Nanobody design against a VRR-NUC domain-containing protein

The target was a VRR-NUC domain-containing protein from metagenomes: MKRKDRFKIRITENNVKRLVKDYLDIKGYFHFPITQGLGAYKGIPDRIAVKNGKTIYIEVKKPGGKQSEHQIKFQVDLERAGGEYILITCFEDLINKII

The starting nanobody, numbered sequentially along its chain, was: QVQLQESGGGLVQPGGSLRLSCAASGSTSNILFMGWYRQVPGKERELVATISIRDNAYFADSARGRFTISRGNAKNTVYLQMNNLKPEDTAVYYCWSESKDRGFILTWGQGTQVTVSS

Backbone model:
Amino acid sequence: MKRKDRFKIRITENNVKRLVKDYLDIKGYFHFPITQGLGAYKGIPDRIAVKNGKTIYIEVKKPGGKQSEHQIKFQVDLERAGGEYILITCFEDLINKII
Amino acid sequence: QVQLQESGGGLVQPGGSLRLSCAASGSTSNILFMGWYRQVPGKERELVATISIRDNAYFADSARGRFTISRGNAKNTVYLQMNNLKPEDTAVYYCWSESKDRGFILTWGQGTQVTVSS
Repeated sequence: MKRKDRFKIRITENNVKRLVKDYLDIKGYFHFPITQGLGAYKGIPDRIAVKNGKTIYIEVKKPGGKQSEHQIKFQVDLERAGGEYILITCFEDLINKII
Repeated sequence: QVQLQESGGGLVQPGGSLRLSCAASGSTSNILFMGWYRQVPGKERELVATISIRDNAYFADSARGRFTISRGNAKNTVYLQMNNLKPEDTAVYYCWSESKDRGFILTWGQGTQVTVSS
């Protein structure tokens, strides 16, 4: 492994979260982060966005990041109930998945 | 409709710099995002950088720290400043935009060649 690679600037989860917020604002979504507290449902995603009566649940990860076991269960349960769950790791995910 | 015209590509030595420009024309008041993708022959296009109409920039890992993206005062021209260029930056660079005009419309330029070699 090259010694200097650990000092390269990498895309962080917070970088992607800022991009998601900007994208949703520009596309005209009403959106807000989900702040977890005591009793919060396990695996709840990072953000809810609403437009034209449609609600989407948005999980943000850095590029290459994976959902936890609780997040996967949340997604399965949500989608079974007819909800829309979207995983965003990069700009292309936004343009392709959030219209 | 939006049309995009790239310029500024060329041949440069490793370590050198180039500045790419992308001028948008047509229905430019509807543009929401502009940016740059690049393509090496035989591979899919990959993101380099984007900038939103709110001037928030995003960079792929390969570009962070070496490239910057900016917009002209009229917001219909976008610049990609590429510094410390490496042979792996050799590609056709495409300007790209998304605009709102009866839905969301993606537009690509014709591309400009960047070649980094001694």

All structures and outcomes here were computed from models of the binding interface, and none was measured.

1. Changing nanobody Arg54 to Leu and Leu106 to Ile gave a design that underperformed the starting sequence in silico. Arg54, in CDR2, had formed salt bridges with target Asp22 and Asp25, whereas leucine kept only the contact with target Ile26. In CDR3, Ile106 sat more fully against target Ile95. Leaving the acidic patch without a polar partner at position 54 was the likelier cost.

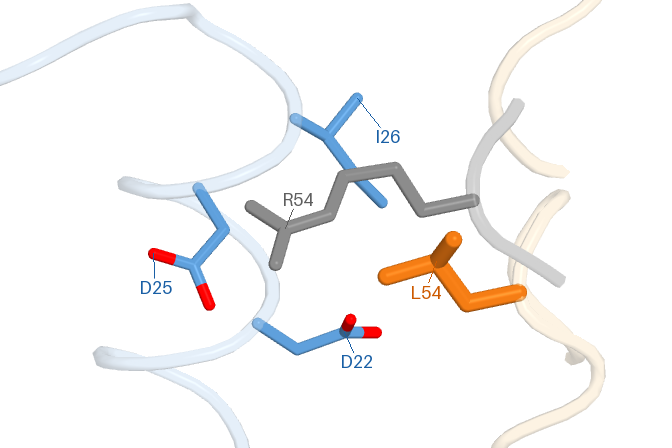
Arg54 to Leu near target Asp22, Asp25 and Ile26, with the old side chain gray, the new one orange and target residues blue. Throughout, dashed lines are the polar contacts of just the one model drawn; the text goes by what most predictions agree on, which may be fewer bonds.

2. With Ile53 to Lys and Arg54 to Asn, the design outperformed the start in silico. Both CDR2 residues still touched target Ile26, and Asn54 replaced the salt bridges with a hydrogen bond to target Asp22, suggesting that a neutral polar group sufficed there. Framework Arg64 also gained a hydrogen bond to target Asn15. Both substitutions were carried forward.

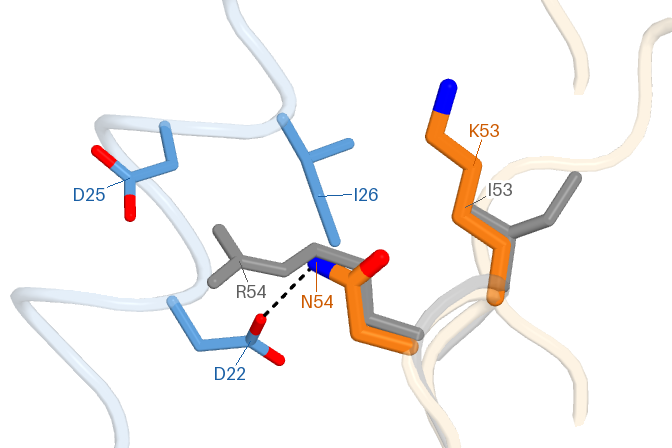
Arg54 to Asn and Ile53 to Lys beside target Asp22, Asp25 and Ile26.

3. Tyr58 to Ile with Trp96 to Val greatly underperformed the best design so far. Tyr58, in CDR2, had rested on target Ile11, Leu19 and Phe91, and Trp96, in CDR3, on target Phe91 and Ile95. The variant could not be placed reliably, perhaps because two smaller side chains covered too little of this hydrophobic surface.

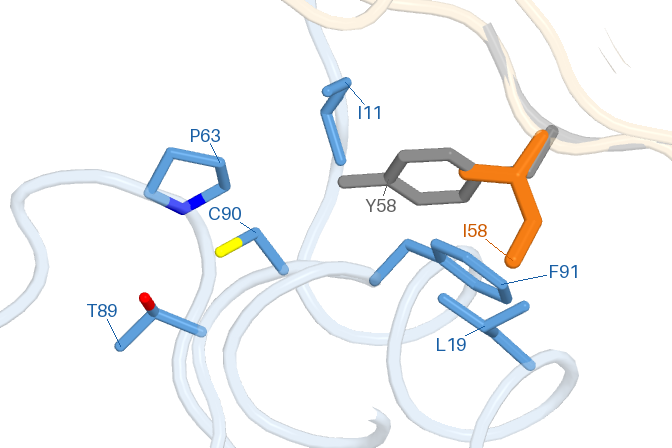
Tyr58 to Ile, overlaid on the earlier pose, with target Ile11, Leu19 and Phe91.

4. The design carrying Phe59 to His and Phe104 to Trp underperformed by a wide margin. In CDR2, His59 lost a glancing contact with target Ile11, while in CDR3, Trp104 lay against target Lys27 as phenylalanine had. Framework Asp61 lost its packing and backbone hydrogen bond with target Ile11, and Arg64 its bond to target Asn15, so the damage may have been indirect.

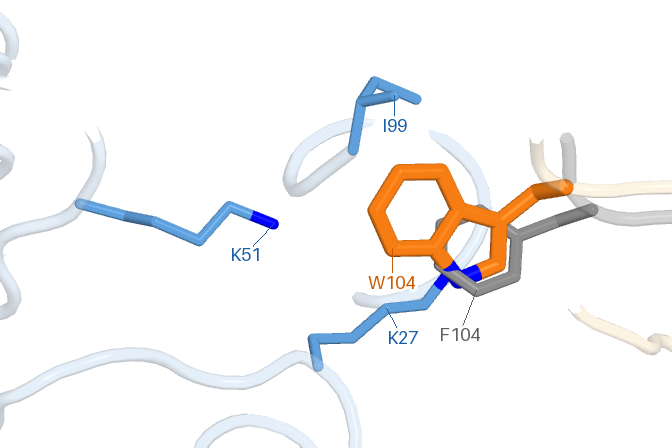
Phe104 to Trp with target Lys27, Lys51 and Ile99.

5. Phe33 to Lys and Ser52 to Ala together underperformed severely in silico, and no dependable binding mode emerged. Phe33, in CDR1, had nestled among target Tyr23, Ile26 and Phe91, and Ser52, in CDR2, had hydrogen-bonded to target Asp22. Either a charge in that hydrophobic cluster or the missing hydroxyl could have been responsible.

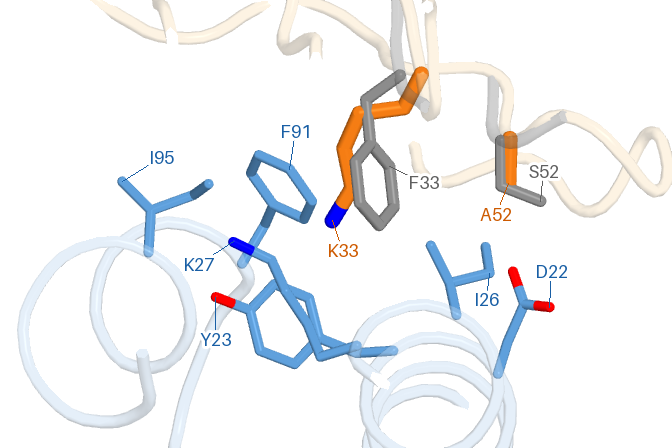
Phe33 to Lys and Ser52 to Ala, overlaid on the earlier pose, with target Asp22, Tyr23, Ile26 and Phe91.

6. Combining Tyr58 to Lys with Phe104 to Tyr produced a design that greatly underperformed. The original rings had contacted target Ile11, Leu19 and Phe91, and target Lys27, respectively, but the new complex was too uncertain to assign contacts. Lysine on a nonpolar patch seemed more disruptive than an added hydroxyl at 104.

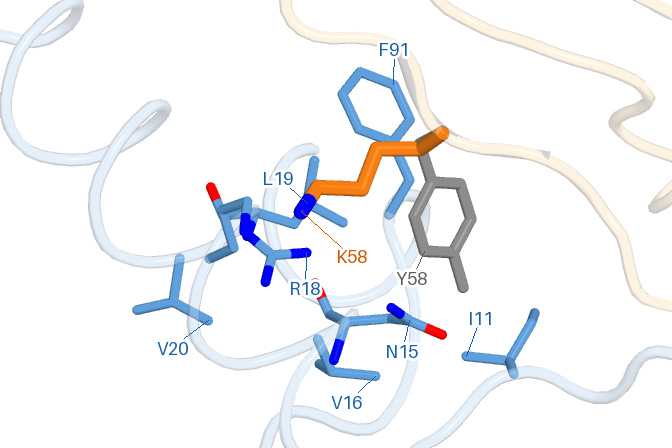
Tyr58 to Lys, superposed on the earlier pose, with target Ile11, Leu19 and Phe91.

7. Returning Lys53 to Ile while changing Asp101 to Gly underperformed the best design so far. Position 53 touched target Ile26 with either side chain, and position 101, in CDR3, made no lasting contact before or after. The contacts did not explain the decline.

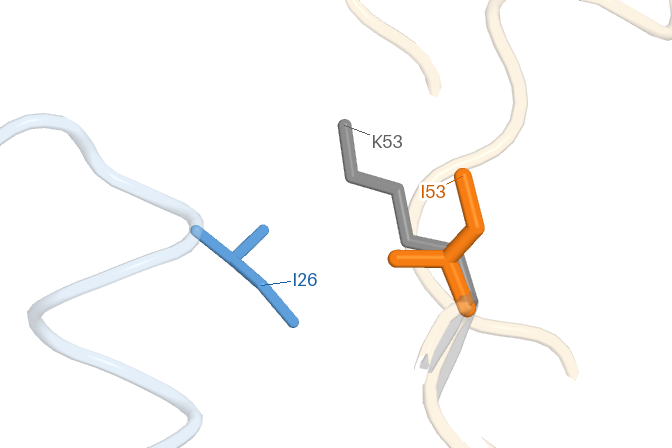
Lys53 to Ile next to target Ile26.

8. Asn54 to Ala plus Tyr58 to Phe underperformed heavily, leaving the nanobody without a convincing placement. Alanine could not supply the hydrogen bond that Asn54 had made to target Asp22. Phenylalanine retained the ring that had met target Ile11, Leu19 and Phe91 but lacked its hydroxyl. The two effects could not be separated.

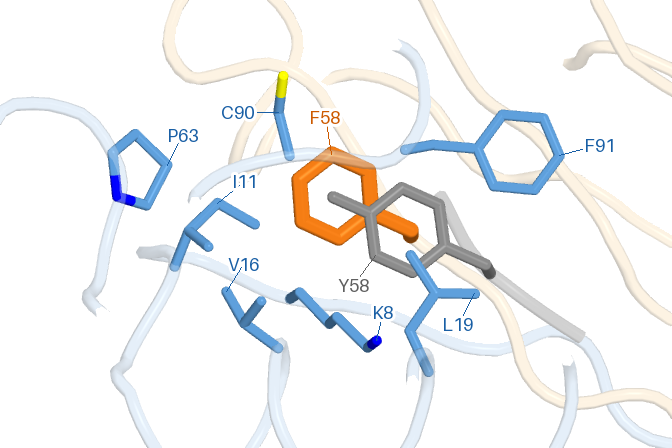
Tyr58 to Phe among target Ile11, Leu19, Cys90 and Phe91.

9. When Ser52 to Ile accompanied Tyr58 to Phe, the design again underperformed by far, with no trustworthy pose. Isoleucine put a branched hydrocarbon where serine had bonded to target Asp22. Phe58 came under suspicion for appearing in two such designs, though each also removed a partner of that aspartate.

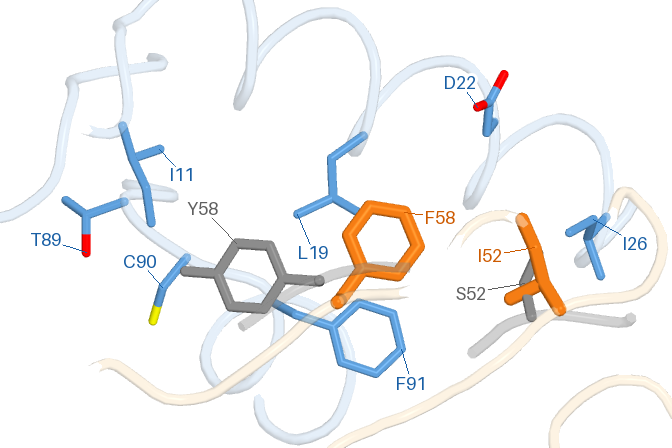
Tyr58 to Phe and Ser52 to Ile with target Ile11, Leu19, Asp22 and Phe91.

10. Phe33 to Tyr and Phe104 to Tyr outperformed the best design so far in silico. Tyr33 preserved the packing against target Tyr23, Ile26 and Phe91, and Tyr104 reached target Ile99 as well as Lys27. Rings with a polar tip may have suited these sites, although neither showed a new hydrogen bond to the target. Both substitutions were kept.

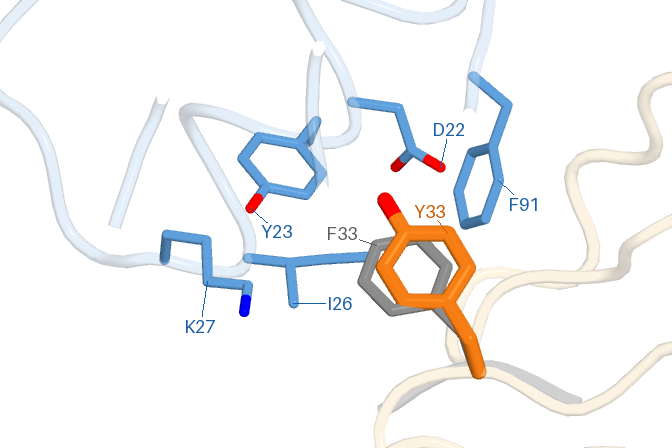
Phe33 to Tyr amid target Tyr23, Ile26 and Phe91.

11. Adding Asp101 to Gly and Leu106 to Arg gave a design that outperformed its parent. Leu106 had made no steady contact, but Arg106 lay against target Ile95 and hydrogen-bonded to its backbone. That plausibly outweighed the nearby positive charge of target Lys27 and two lost contacts, Trp96 with target Ile95 and Tyr104 with target Ile99. Gly101 stayed off the target, though an effect on the loop remained possible. Both substitutions were carried forward.

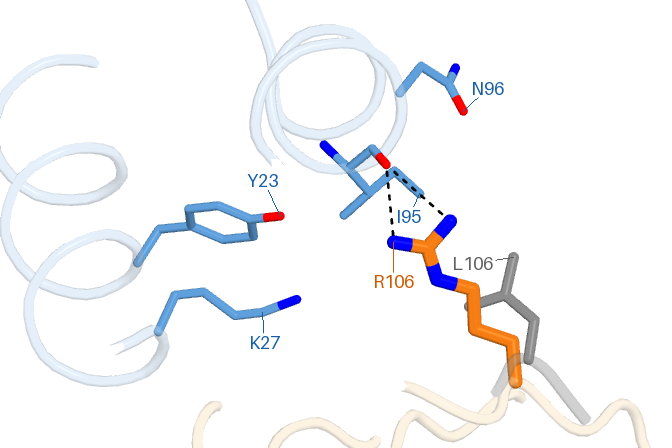
Leu106 to Arg near target Tyr23, Lys27, Ile95 and Asn96.

12. Ser52 to Tyr with Tyr58 to Lys greatly underperformed this new best. The nanobody adopted a different pose, in which Tyr52 touched target Asn96 and Lys58 formed a salt bridge with target Glu92. These contacts apparently made a poor exchange for the serine's bond to target Asp22 and the hydrophobic packing of Tyr58.

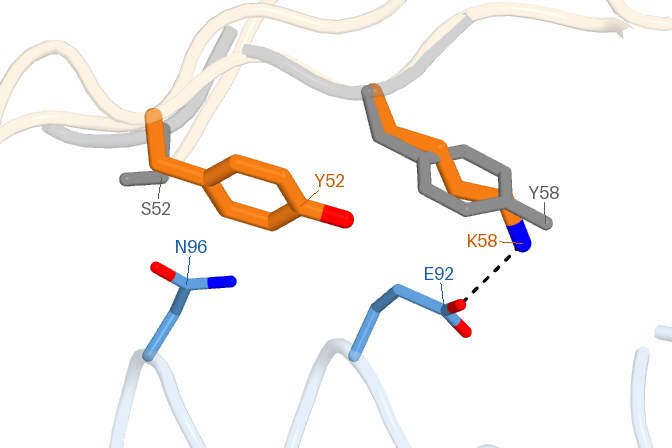
Tyr58 to Lys and Ser52 to Tyr with target Glu92 and Asn96, the earlier nanobody overlaid on the new pose.

13. The pair Tyr33 to Leu and Lys53 to Tyr underperformed sharply in silico. Both positions kept their target neighbors, but the pose shifted. Nanobody Leu32 and Asn54 came away from target Ile26, and Asn54 lost its bond to target Asp22. A new hydrogen bond from nanobody Glu98 to target Tyr23 evidently did not compensate.

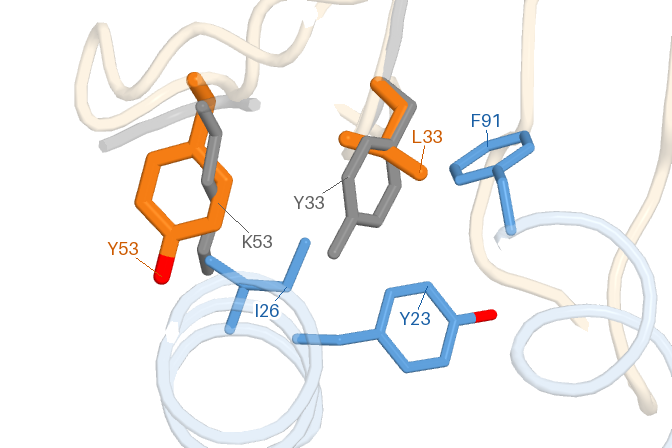
Tyr33 to Leu and Lys53 to Tyr with target Tyr23, Ile26 and Phe91, the earlier nanobody overlaid on the new pose.

14. With Lys53 to Arg and Tyr58 to Trp, the design roughly matched the best design so far and was not adopted. Arg53 still touched target Ile26, the larger indole added target Asn15, Val16 and Cys90 to the tyrosine's contacts, and Tyr104 gained a hydrogen bond to target Lys51. Framework losses may have offset this: Asp61 no longer packed against target Arg10 or bonded to the Ile11 backbone, and Arg64 lost its bond to target Asn15.

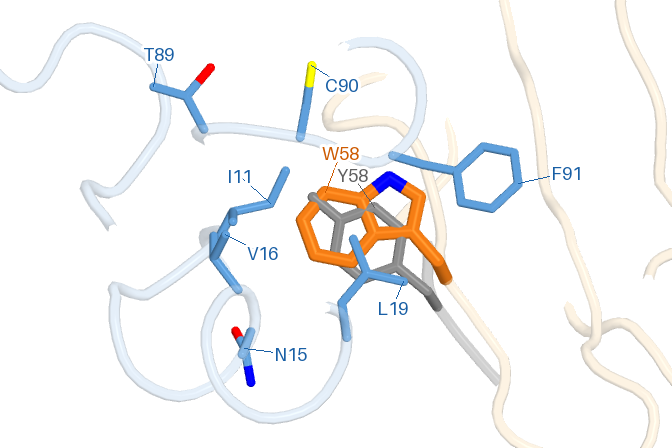
Tyr58 to Trp among target Ile11, Asn15, Val16, Leu19, Cys90 and Phe91.

15. Ala57 to Ser and Arg106 to Pro underperformed in silico. Neither residue at 57 engaged the target steadily, while proline gave up the arginine's packing and backbone hydrogen bond at target Ile95. That loss, possibly with a stiffer CDR3, was the more likely cause.

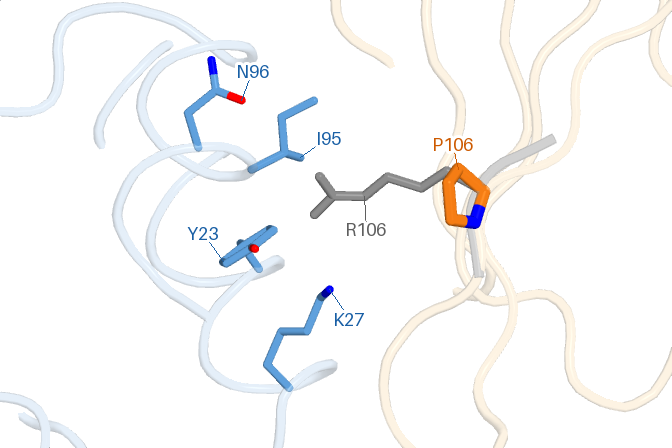
Arg106 to Pro near target Tyr23, Lys27, Ile95 and Asn96.

16. Reverting Tyr33 to Phe alongside Arg106 to Glu underperformed by a large margin. Phe33 still met target Tyr23, Ile26 and Phe91, but Glu106 left target Ile95 and found no stable partner, despite a charge complementary to target Lys27. Framework Asp61 also lost its packing on target Ile11, and Arg64 its bond to target Asn15.

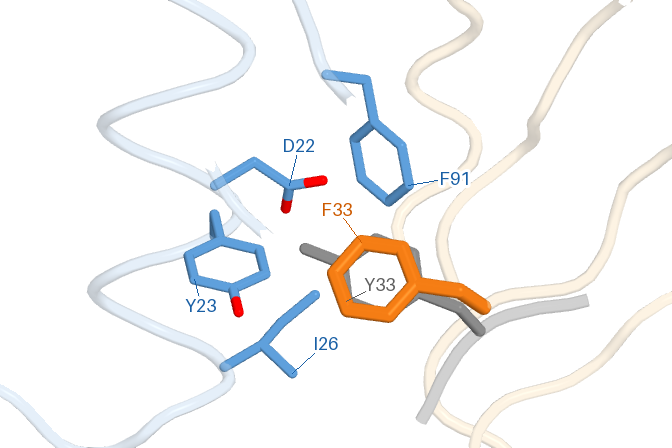
Tyr33 to Phe with target Asp22, Tyr23, Ile26 and Phe91.

17. A double reversion, Tyr33 to Phe and Lys53 to Ile, greatly underperformed, although both positions kept their contacts. Elsewhere, Tyr58 gained target Cys90 and Trp96 regained target Ile95, while Asn54 lost its packing on target Ile26, and Asp61 on target Arg10 and Ile11. This reshuffling did not readily account for so large a drop.

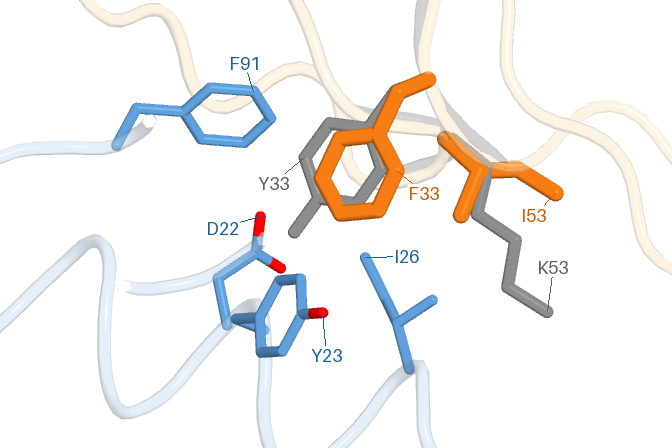
Tyr33 to Phe and Lys53 to Ile beside target Asp22, Tyr23, Ile26 and Phe91.

18. The design with Ser52 to Tyr and Arg106 to Glu underperformed severely, and its position on the target was unresolved. Tyrosine was probably too bulky for the serine's place beside target Asp22, and glutamate could not donate the arginine's hydrogen bond to the backbone of target Ile95.

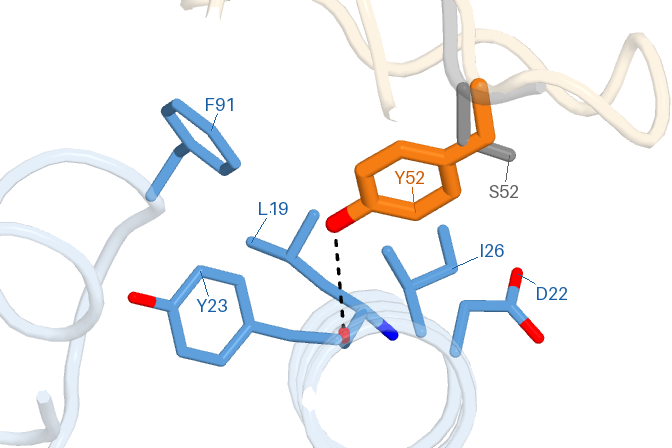
Ser52 to Tyr, overlaid on the earlier pose, with target Leu19, Asp22, Tyr23 and Ile26.

19. Leu32 to Gly and Tyr33 to Asn greatly underperformed the best design so far. The nanobody moved to another pose, with Gly32 off the target and Asn33 against target Asn96. Stripping CDR1 of its hydrophobic bulk presumably released it from target Tyr23, Ile26 and Phe91.

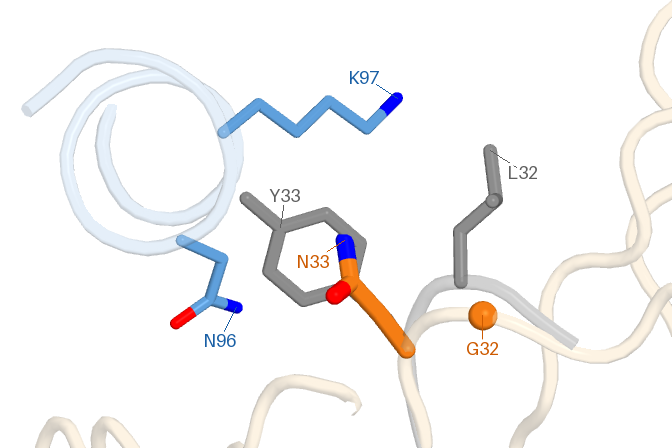
Tyr33 to Asn and Leu32 to Gly with target Asn96 and Lys97, the earlier nanobody overlaid on the new pose.

The best overall was design 11, which far outperformed the start in silico and had a confidently predicted interface. It carried Phe33 to Tyr, Ile53 to Lys, Arg54 to Asn, Asp101 to Gly, Phe104 to Tyr and Leu106 to Arg.

Its sequence was: QVQLQESGGGLVQPGGSLRLSCAASGSTSNILYMGWYRQVPGKERELVATISKNDNAYFADSARGRFTISRGNAKNTVYLQMNNLKPEDTAVYYCWSESKGRGYIRTWGQGTQVTVSS

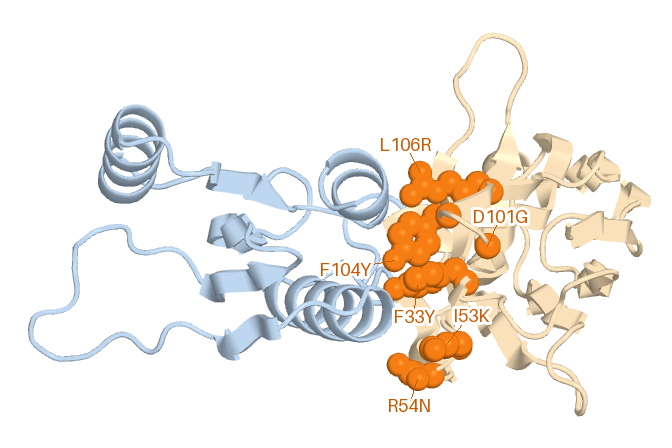
The whole final complex, with the target pale blue, the nanobody pale orange and side chains that differ from the start as orange spheres.

The predictions favored an aromatic core of nanobody Tyr33, Tyr58 and Trp96 around target Phe91, with Leu32 and Lys53 against target Ile26. Tryptophan at 58 was tolerated together with arginine at 53. Beside this core, they favored compact polar residues, Ser52, Asn54 and Asn56, all hydrogen-bonding to target Asp22.

At the edges, the preferred CDR3 offered Glu98 for a salt bridge to target Lys27, Tyr104 to pack against that lysine, and Arg106 to reach the backbone of target Ile95. The framework took part too, with Tyr37, Asp61 and Arg64 hydrogen-bonding to target Glu92, the Ile11 backbone and Asn15, respectively.

Since substitutions came in pairs, preferences at single positions remained inferences. The predictions disfavored nonaromatic residues at 33 and 58, and even phenylalanine in place of either tyrosine. They also went against bulky or nonpolar residues at 52, nonpolar ones at 54, isoleucine or tyrosine at 53, and proline or glutamate at 106.